# Editing a nanobody against Msr8512

The target is the Msr8512 protein from Mesorhizobium: MTDSMLPILRQLHDADGDRARADILLRMPDAVVMTFHPVIDAACHRAGFEAGANFLAVRVSLSLAVRDGKGQPPAELAIVAEQFRIGMAEFSAGAS

The starting nanobody, numbered sequentially rather than by an antibody scheme, is: EVQLVESGGGLVQAGGSLRLSCVASGITISSHIMAWYRQPPGNERDWVATIFRSTTQYADSVKGRFTVSRDNAKNTLYLQMNSLEPEDTATYYCWDNNYNIWGQGTLVTVSS

All structures and binding effects described here are computed predictions, not experimental measurements.

## 1. Glutamine 57 to phenylalanine

The binder's Gln57, in CDR2, lies against the target's Gln83 and Phe84 and hydrogen-bonds to the Gln83 backbone. Changing it to phenylalanine is predicted to leave binding about the same, so the starting design remains the running best. The ring keeps the packing without the hydrogen bond, which suggests that bond is dispensable.

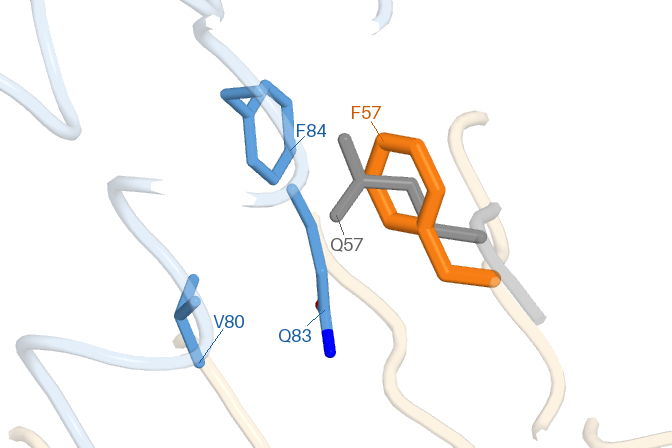
Glutamine 57 to phenylalanine near the target's Gln83 and Phe84, with the old side chain gray, the new one orange and target residues blue. The close-ups each come from a single predicted structure, whose polar contacts are dashed; only those that persist from model to model count as bonds in the text.

## 2. Isoleucine 33 to tryptophan

In the binder's CDR1, Ile33 rests on the target's Val58. Tryptophan here is predicted to diminish binding sharply and is discarded. No reliable binding arrangement emerges, perhaps because the double ring is too large for this hydrophobic spot.

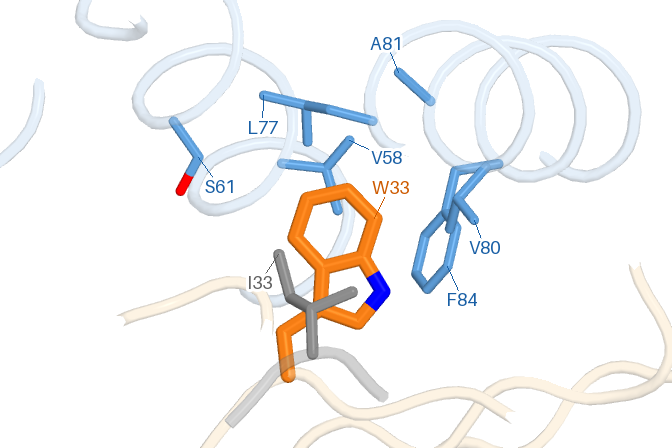
Isoleucine 33 to tryptophan, with the target's Val58, Leu77 and Val80.

## 3. Arginine 53 to threonine

Arg53, in the binder's CDR2, touches and hydrogen-bonds to the target's Asn54. The edit to threonine is predicted to diminish binding, so arginine stays. Threonine hydrogen-bonds to both Glu50 and Asn54 of the target, but these bonds may not compensate for losing a long, positive side chain near the acidic Glu50.

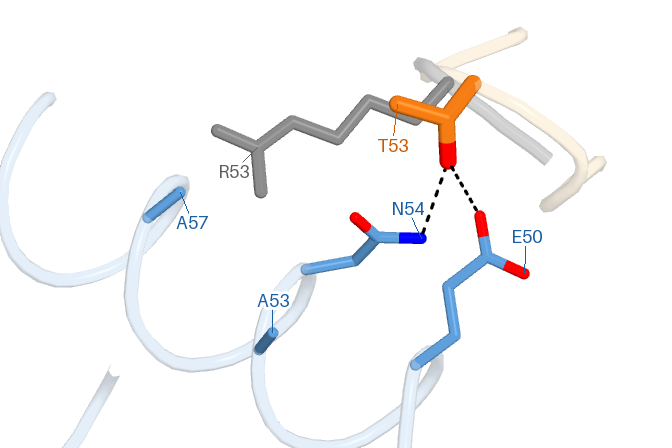
Arginine 53 to threonine, with the target's Glu50 and Asn54.

## 4. Threonine 50 to arginine and glutamine 57 to serine

The binder's Thr50, in CDR2, sits on the target's Val80, while its Gln57 meets the target's Gln83 and Phe84. Together, the edits are predicted to diminish binding greatly, and neither is kept. The complex has no dependable geometry. Arginine may crowd the valine and serine may be too short to pack, but their effects cannot be separated.

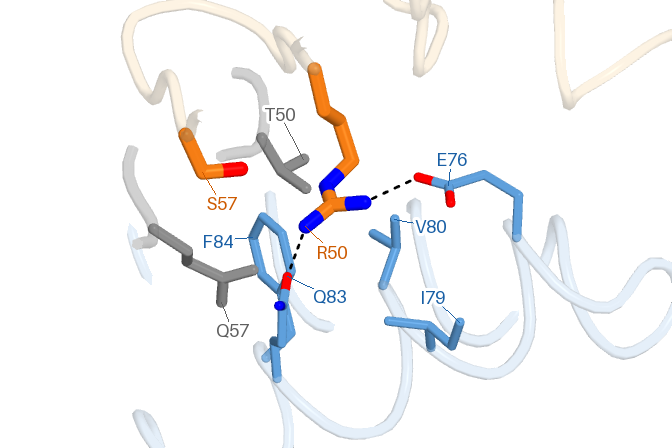
Threonine 50 to arginine and glutamine 57 to serine, with the target's Val80, Gln83 and Phe84.

## 5. Threonine 55 to proline and asparagine 97 to serine

The binder's Thr55 (CDR2) hydrogen-bonds to the target's Asn54 and touches Phe84. Its Asn97 (CDR3) hydrogen-bonds to the target's Ser61 and touches Leu77. This pair is predicted to diminish binding severely and is dropped. The nanobody's placement becomes uncertain. Proline lacks a hydroxyl and constrains the loop, while serine shortens the reach, so either could be responsible.

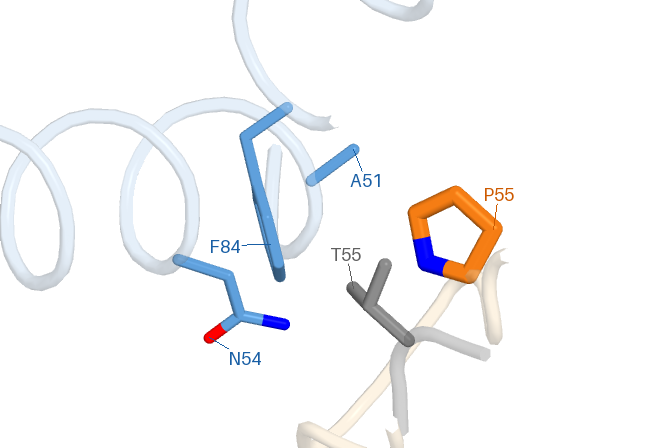
Threonine 55 to proline, with the variant overlaid on the earlier pose, near the target's Asn54 and Phe84.

## 6. Glutamine 57 to tryptophan

This trial changes only the binder's Gln57, which lies along the target's Gln83 and Phe84. Tryptophan is predicted to diminish binding steeply, leaving the running best unchanged. No convincing complex forms. Since phenylalanine is tolerated, the likely problem is the larger ring system rather than aromatic character.

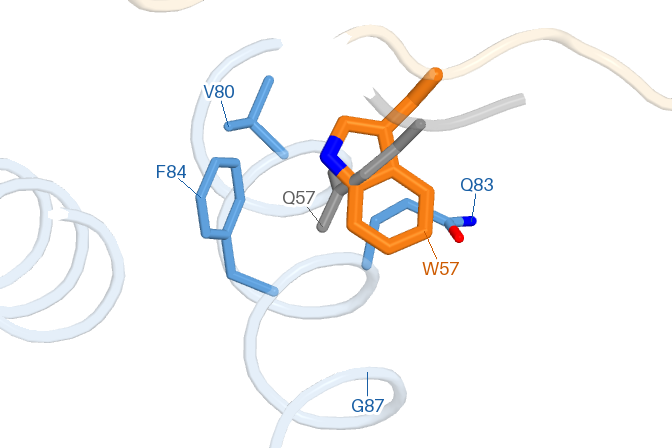
Glutamine 57 to tryptophan, with the target's Gln83, Phe84 and Gly87.

## 7. Threonine 50 to tryptophan

Here tryptophan replaces the binder's Thr50, the small residue facing the target's Val80. The edit is predicted to diminish binding heavily and is set aside. The nanobody cannot be placed with confidence, possibly because the bulky ring holds it away from the target helix.

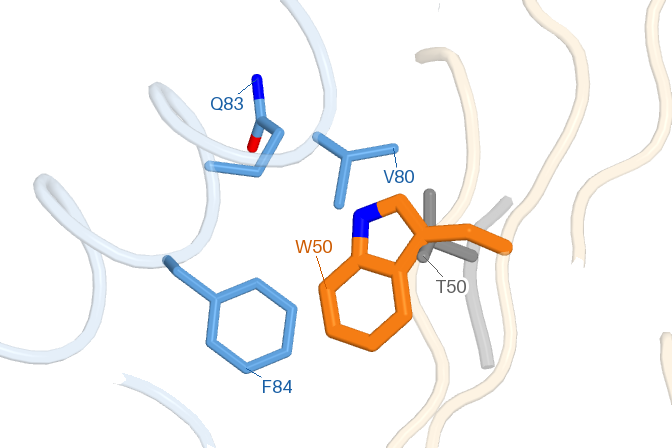
Threonine 50 to tryptophan, with the target's Val80, Gln83 and Phe84.

## 8. Threonine 50 to tyrosine

The binder's Thr50, still against the target's Val80, now becomes tyrosine, which also carries a hydroxyl. This too is predicted to diminish binding sharply, and threonine stays. Again there is no trustworthy pose, suggesting that a hydroxyl cannot make up for excess bulk.

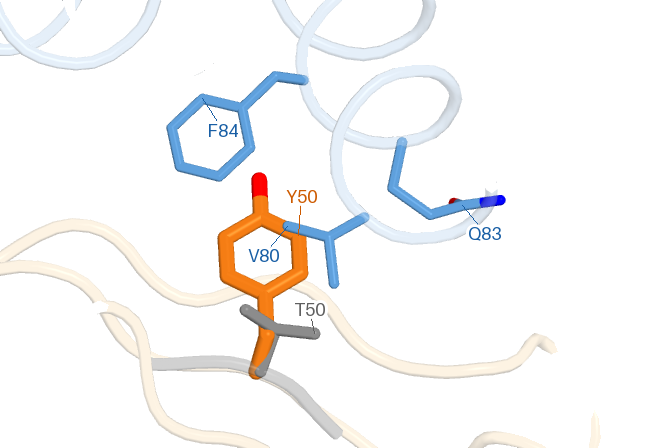
Threonine 50 to tyrosine, with the target's Val80, Gln83 and Phe84.

## 9. Tryptophan 95 to phenylalanine

The binder's Trp95, in CDR3, covers the target's Glu76 and Leu77. Phenylalanine is predicted to boost binding greatly, and this variant becomes the running best.

Phe95 touches only Glu76, but its neighbors adjust. The binder's Ile33 shifts from the target's Val58 to Val80, its Ser54 gains a hydrogen bond to the target's Asn54, and its Asn97 gains one to the target's Leu77 backbone. The binder's Tyr37 and Gln57 lose their hydrogen bonds to the target backbone. The smaller ring probably lets the surfaces settle together better.

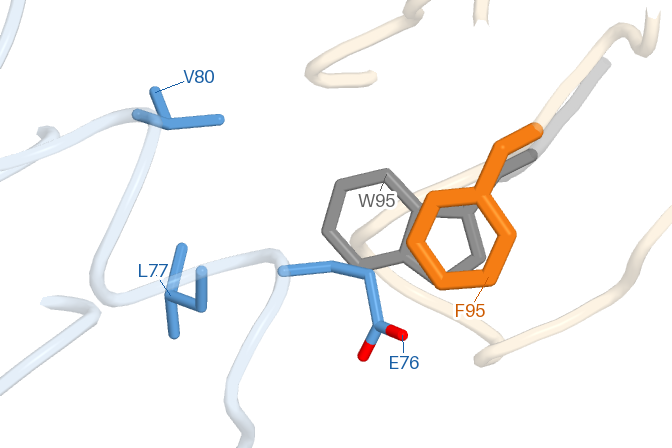
Tryptophan 95 to phenylalanine, with the target's Glu76, Leu77 and Val80.

## 10. Phenylalanine 52 to valine and threonine 55 to serine

In the binder's CDR2, Phe52 spans the target's Asn54, Ala57, Val58 and Phe84. Nearby, Thr55 touches the target's Asn54 and Phe84, hydrogen-bonding to the former. The combination is predicted to diminish binding substantially and is not kept.

Valine reaches only Val58 and Phe84, and serine lacks the hydrogen bond. A new salt bridge from the binder's Arg53 to the target's Glu50 does not compensate. Losing the ring's broad coverage is a plausible cause, though neither edit is isolated.

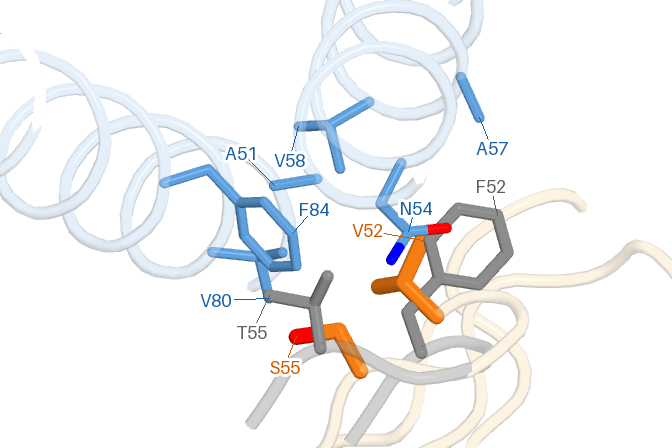
Phenylalanine 52 to valine and threonine 55 to serine, with the target's Asn54, Ala57, Val58 and Phe84.

## 11. Isoleucine 33 to leucine

In the running best, the binder's Ile33 leans on the target's Val80. Leucine, its isomer, is predicted to diminish binding drastically, so isoleucine remains. No well-defined complex results. With size and hydrophobicity unchanged, the position of the side chain's branch appears to matter.

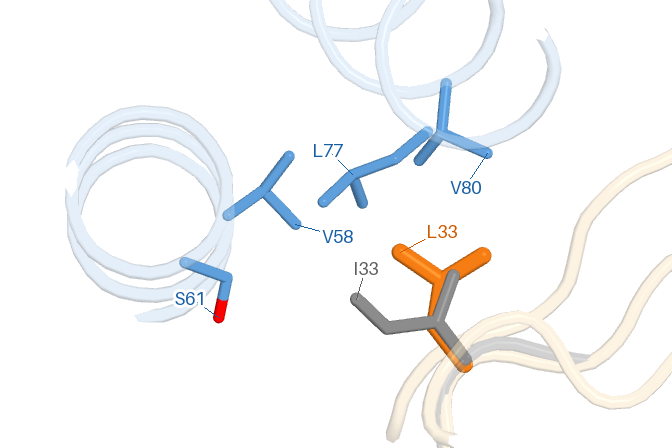
Isoleucine 33 to leucine, with the variant overlaid on the earlier pose, near the target's Val58 and Val80.

## 12. Arginine 53 to lysine and threonine 55 to serine

The binder's Arg53 and Thr55 both touch and hydrogen-bond to the target's Asn54, and Thr55 also meets the target's Phe84. These conservative edits are predicted to boost binding, and both enter the running best.

Serine preserves threonine's contacts, while lysine keeps the positive charge and the packing but loses the hydrogen bond. Nothing new forms, so the contacts do not explain the gain.

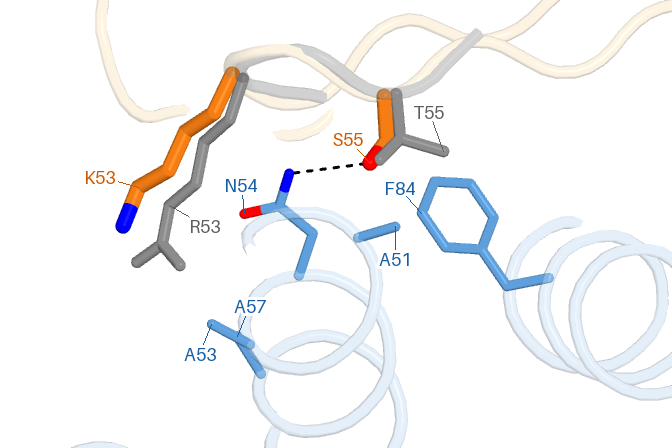
Arginine 53 to lysine and threonine 55 to serine, with the target's Asn54 and Phe84.

## 13. Threonine 50 to arginine and serine 55 to leucine

The binder's Thr50 rests on the target's Val80, and its Ser55 hydrogen-bonds to the target's Asn54 beside Phe84. Enlarging both is predicted to diminish binding, and the pair is discarded.

The nanobody docks differently, with arginine against the target's Phe84 and leucine only grazing Glu76, Ile79 and Val80. Added bulk or the lost hydroxyl may dislodge CDR2.

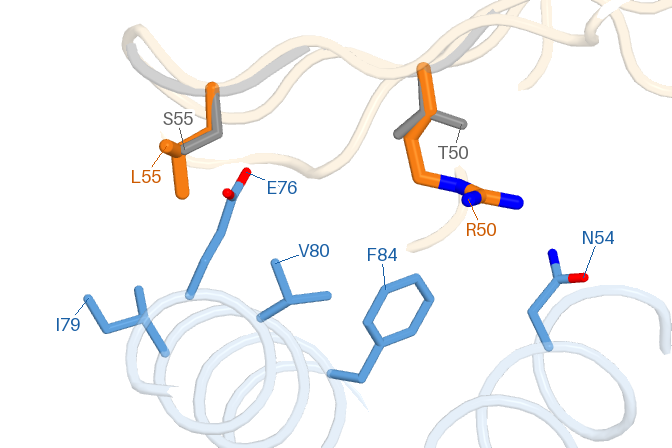
Serine 55 to leucine and threonine 50 to arginine, with the old binder overlaid on the new pose, near the target's Glu76, Val80 and Phe84.

## 14. Phenylalanine 95 to tryptophan

The binder's Phe95, which touches the target's Glu76, reverts to tryptophan. The reversal is predicted to diminish binding, so phenylalanine stays. Tryptophan regains the target's Leu77, but the binder's Asn97 loses its hydrogen bond to that residue's backbone, and Ile33 moves from the target's Val80 to Val58. This supports the idea that the smaller ring helps its neighbors fit.

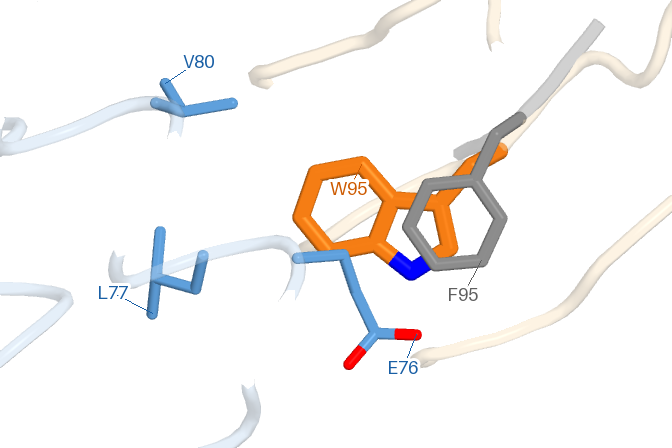
Phenylalanine 95 to tryptophan, with the target's Glu76, Leu77 and Val80.

## 15. Serine 55 to threonine

The binder's Ser55, hydrogen-bonded to the target's Asn54 and touching Phe84, returns to threonine. Predicted binding hardly changes, and the running best keeps serine. Both residues make the same contacts, which suggests that lysine supplies the gain in trial 12 and valine most of the loss in trial 10.

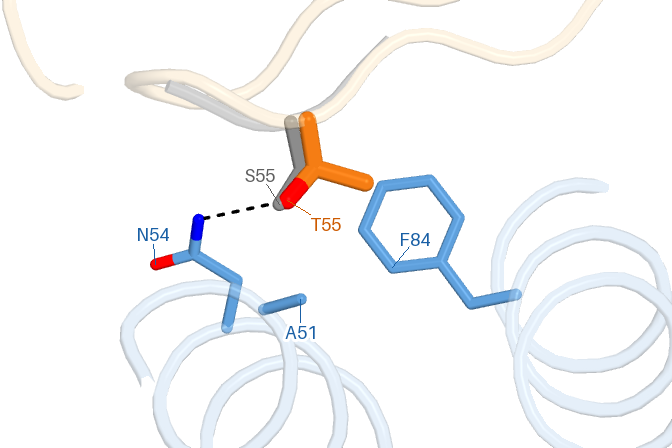
Serine 55 to threonine, with the target's Ala51, Asn54 and Phe84.

## 16. Serine 54 to methionine

Ser54, in the binder's CDR2, hydrogen-bonds to the target's Glu50 and Asn54. Methionine is predicted to diminish binding strongly and is rejected. It merely lies against Glu50, so the likely cost is replacing hydrogen bonds with a nonpolar chain beside a charge.

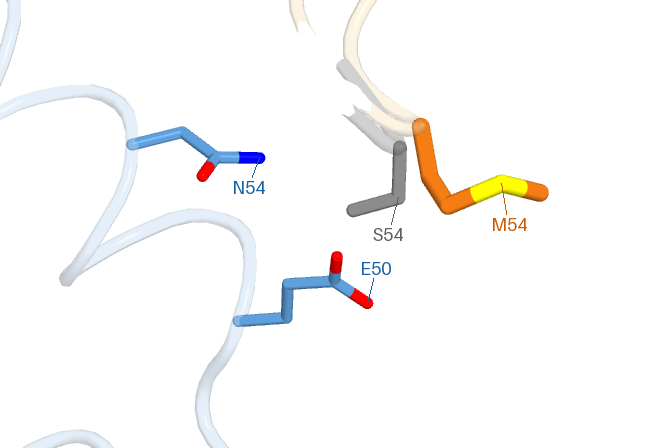
Serine 54 to methionine, with the target's Glu50 and Asn54.

## 17. Threonine 50 to alanine

The binder's Thr50, facing the target's Val80, is trimmed to alanine. This is predicted to boost binding, giving a new running best.

Alanine still touches Val80. The binder's Ile33 adds the target's Val58 to its contacts and Asn97 packs against the target's Leu77, while Lys53 leaves the target's Asn54. Less bulk probably permits a closer fit, consistent with the results for large residues here.

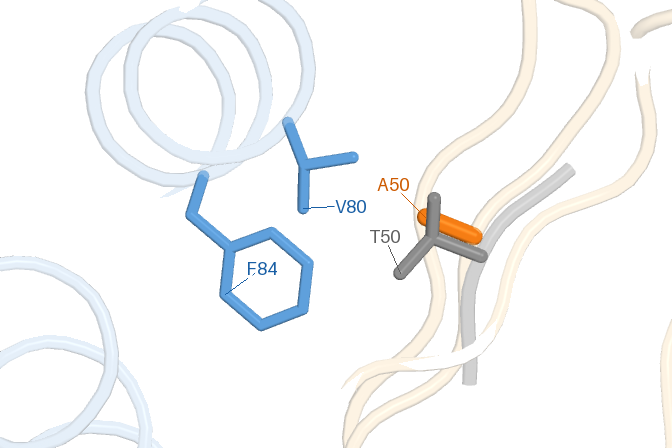
Threonine 50 to alanine, with the target's Val80 and Phe84.

## 18. Serine 55 to threonine

With Ala50 in place, the binder's Ser55 still meets the target's Asn54 and Phe84. Threonine is predicted to make little difference to binding, and serine is retained. The packing and the hydrogen bond to Asn54 persist, so the extra methyl group seems unimportant.

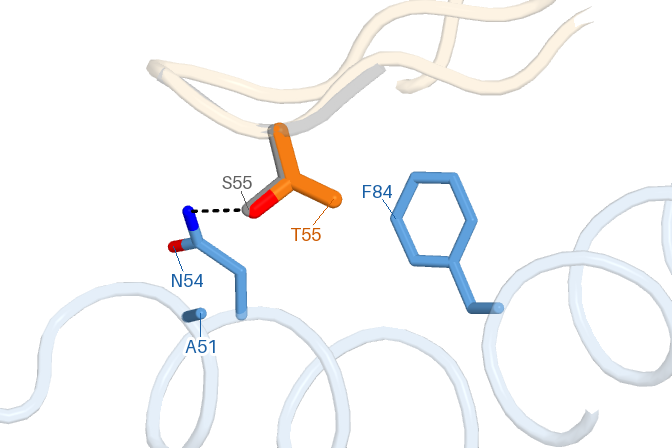
Serine 55 to threonine, with the target's Ala51, Asn54 and Phe84.

## What the predictions favor for this target

The best design comes from trial 17 and is predicted to bind far better than the start, with a confidently modelled interface. It carries threonine 50 to alanine, arginine 53 to lysine, threonine 55 to serine and tryptophan 95 to phenylalanine.

Its sequence is: EVQLVESGGGLVQAGGSLRLSCVASGITISSHIMAWYRQPPGNERDWVAAIFKSSTQYADSVKGRFTVSRDNAKNTLYLQMNSLEPEDTATYYCFDNNYNIWGQGTLVTVSS

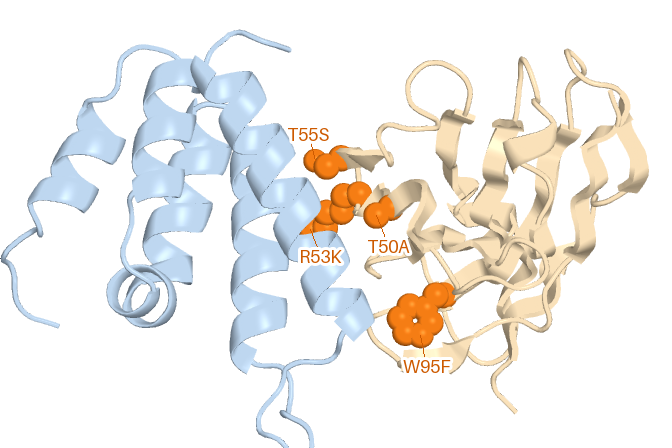
The final complex, with the target pale blue, the binder pale orange and side chains that differ from the start as orange spheres.

On the target's hydrophobic helical surface, the predictions favor a close fit over added bulk. They favor the binder's Ile33 against Val58 and Val80, a small Ala50 against Val80, and a broad Phe52 across Asn54, Ala57, Val58 and Phe84. Binder position 57 accepts glutamine or phenylalanine beside the target's Gln83 and Phe84.

Around the target's Glu76 and Leu77, the favored arrangement is the binder's Phe95 with Asn97 hydrogen-bonding to the Leu77 backbone. The unedited framework also takes part, with Tyr37 and Trp102 on the target's Glu76 and Trp47 on its Ile79 and Gln83.

The target's polar Glu50 and Asn54 suit small hydroxyl-bearing residues: serine at binder position 54 and serine or threonine at 55. Lysine appears preferable at 53, although it makes no direct contact in the final design.

In the binder, the predictions argue against large residues at 50, tryptophan at 33, 57 or 95, leucine at 33, threonine at 53 and methionine at 54, and probably against shrinking Phe52.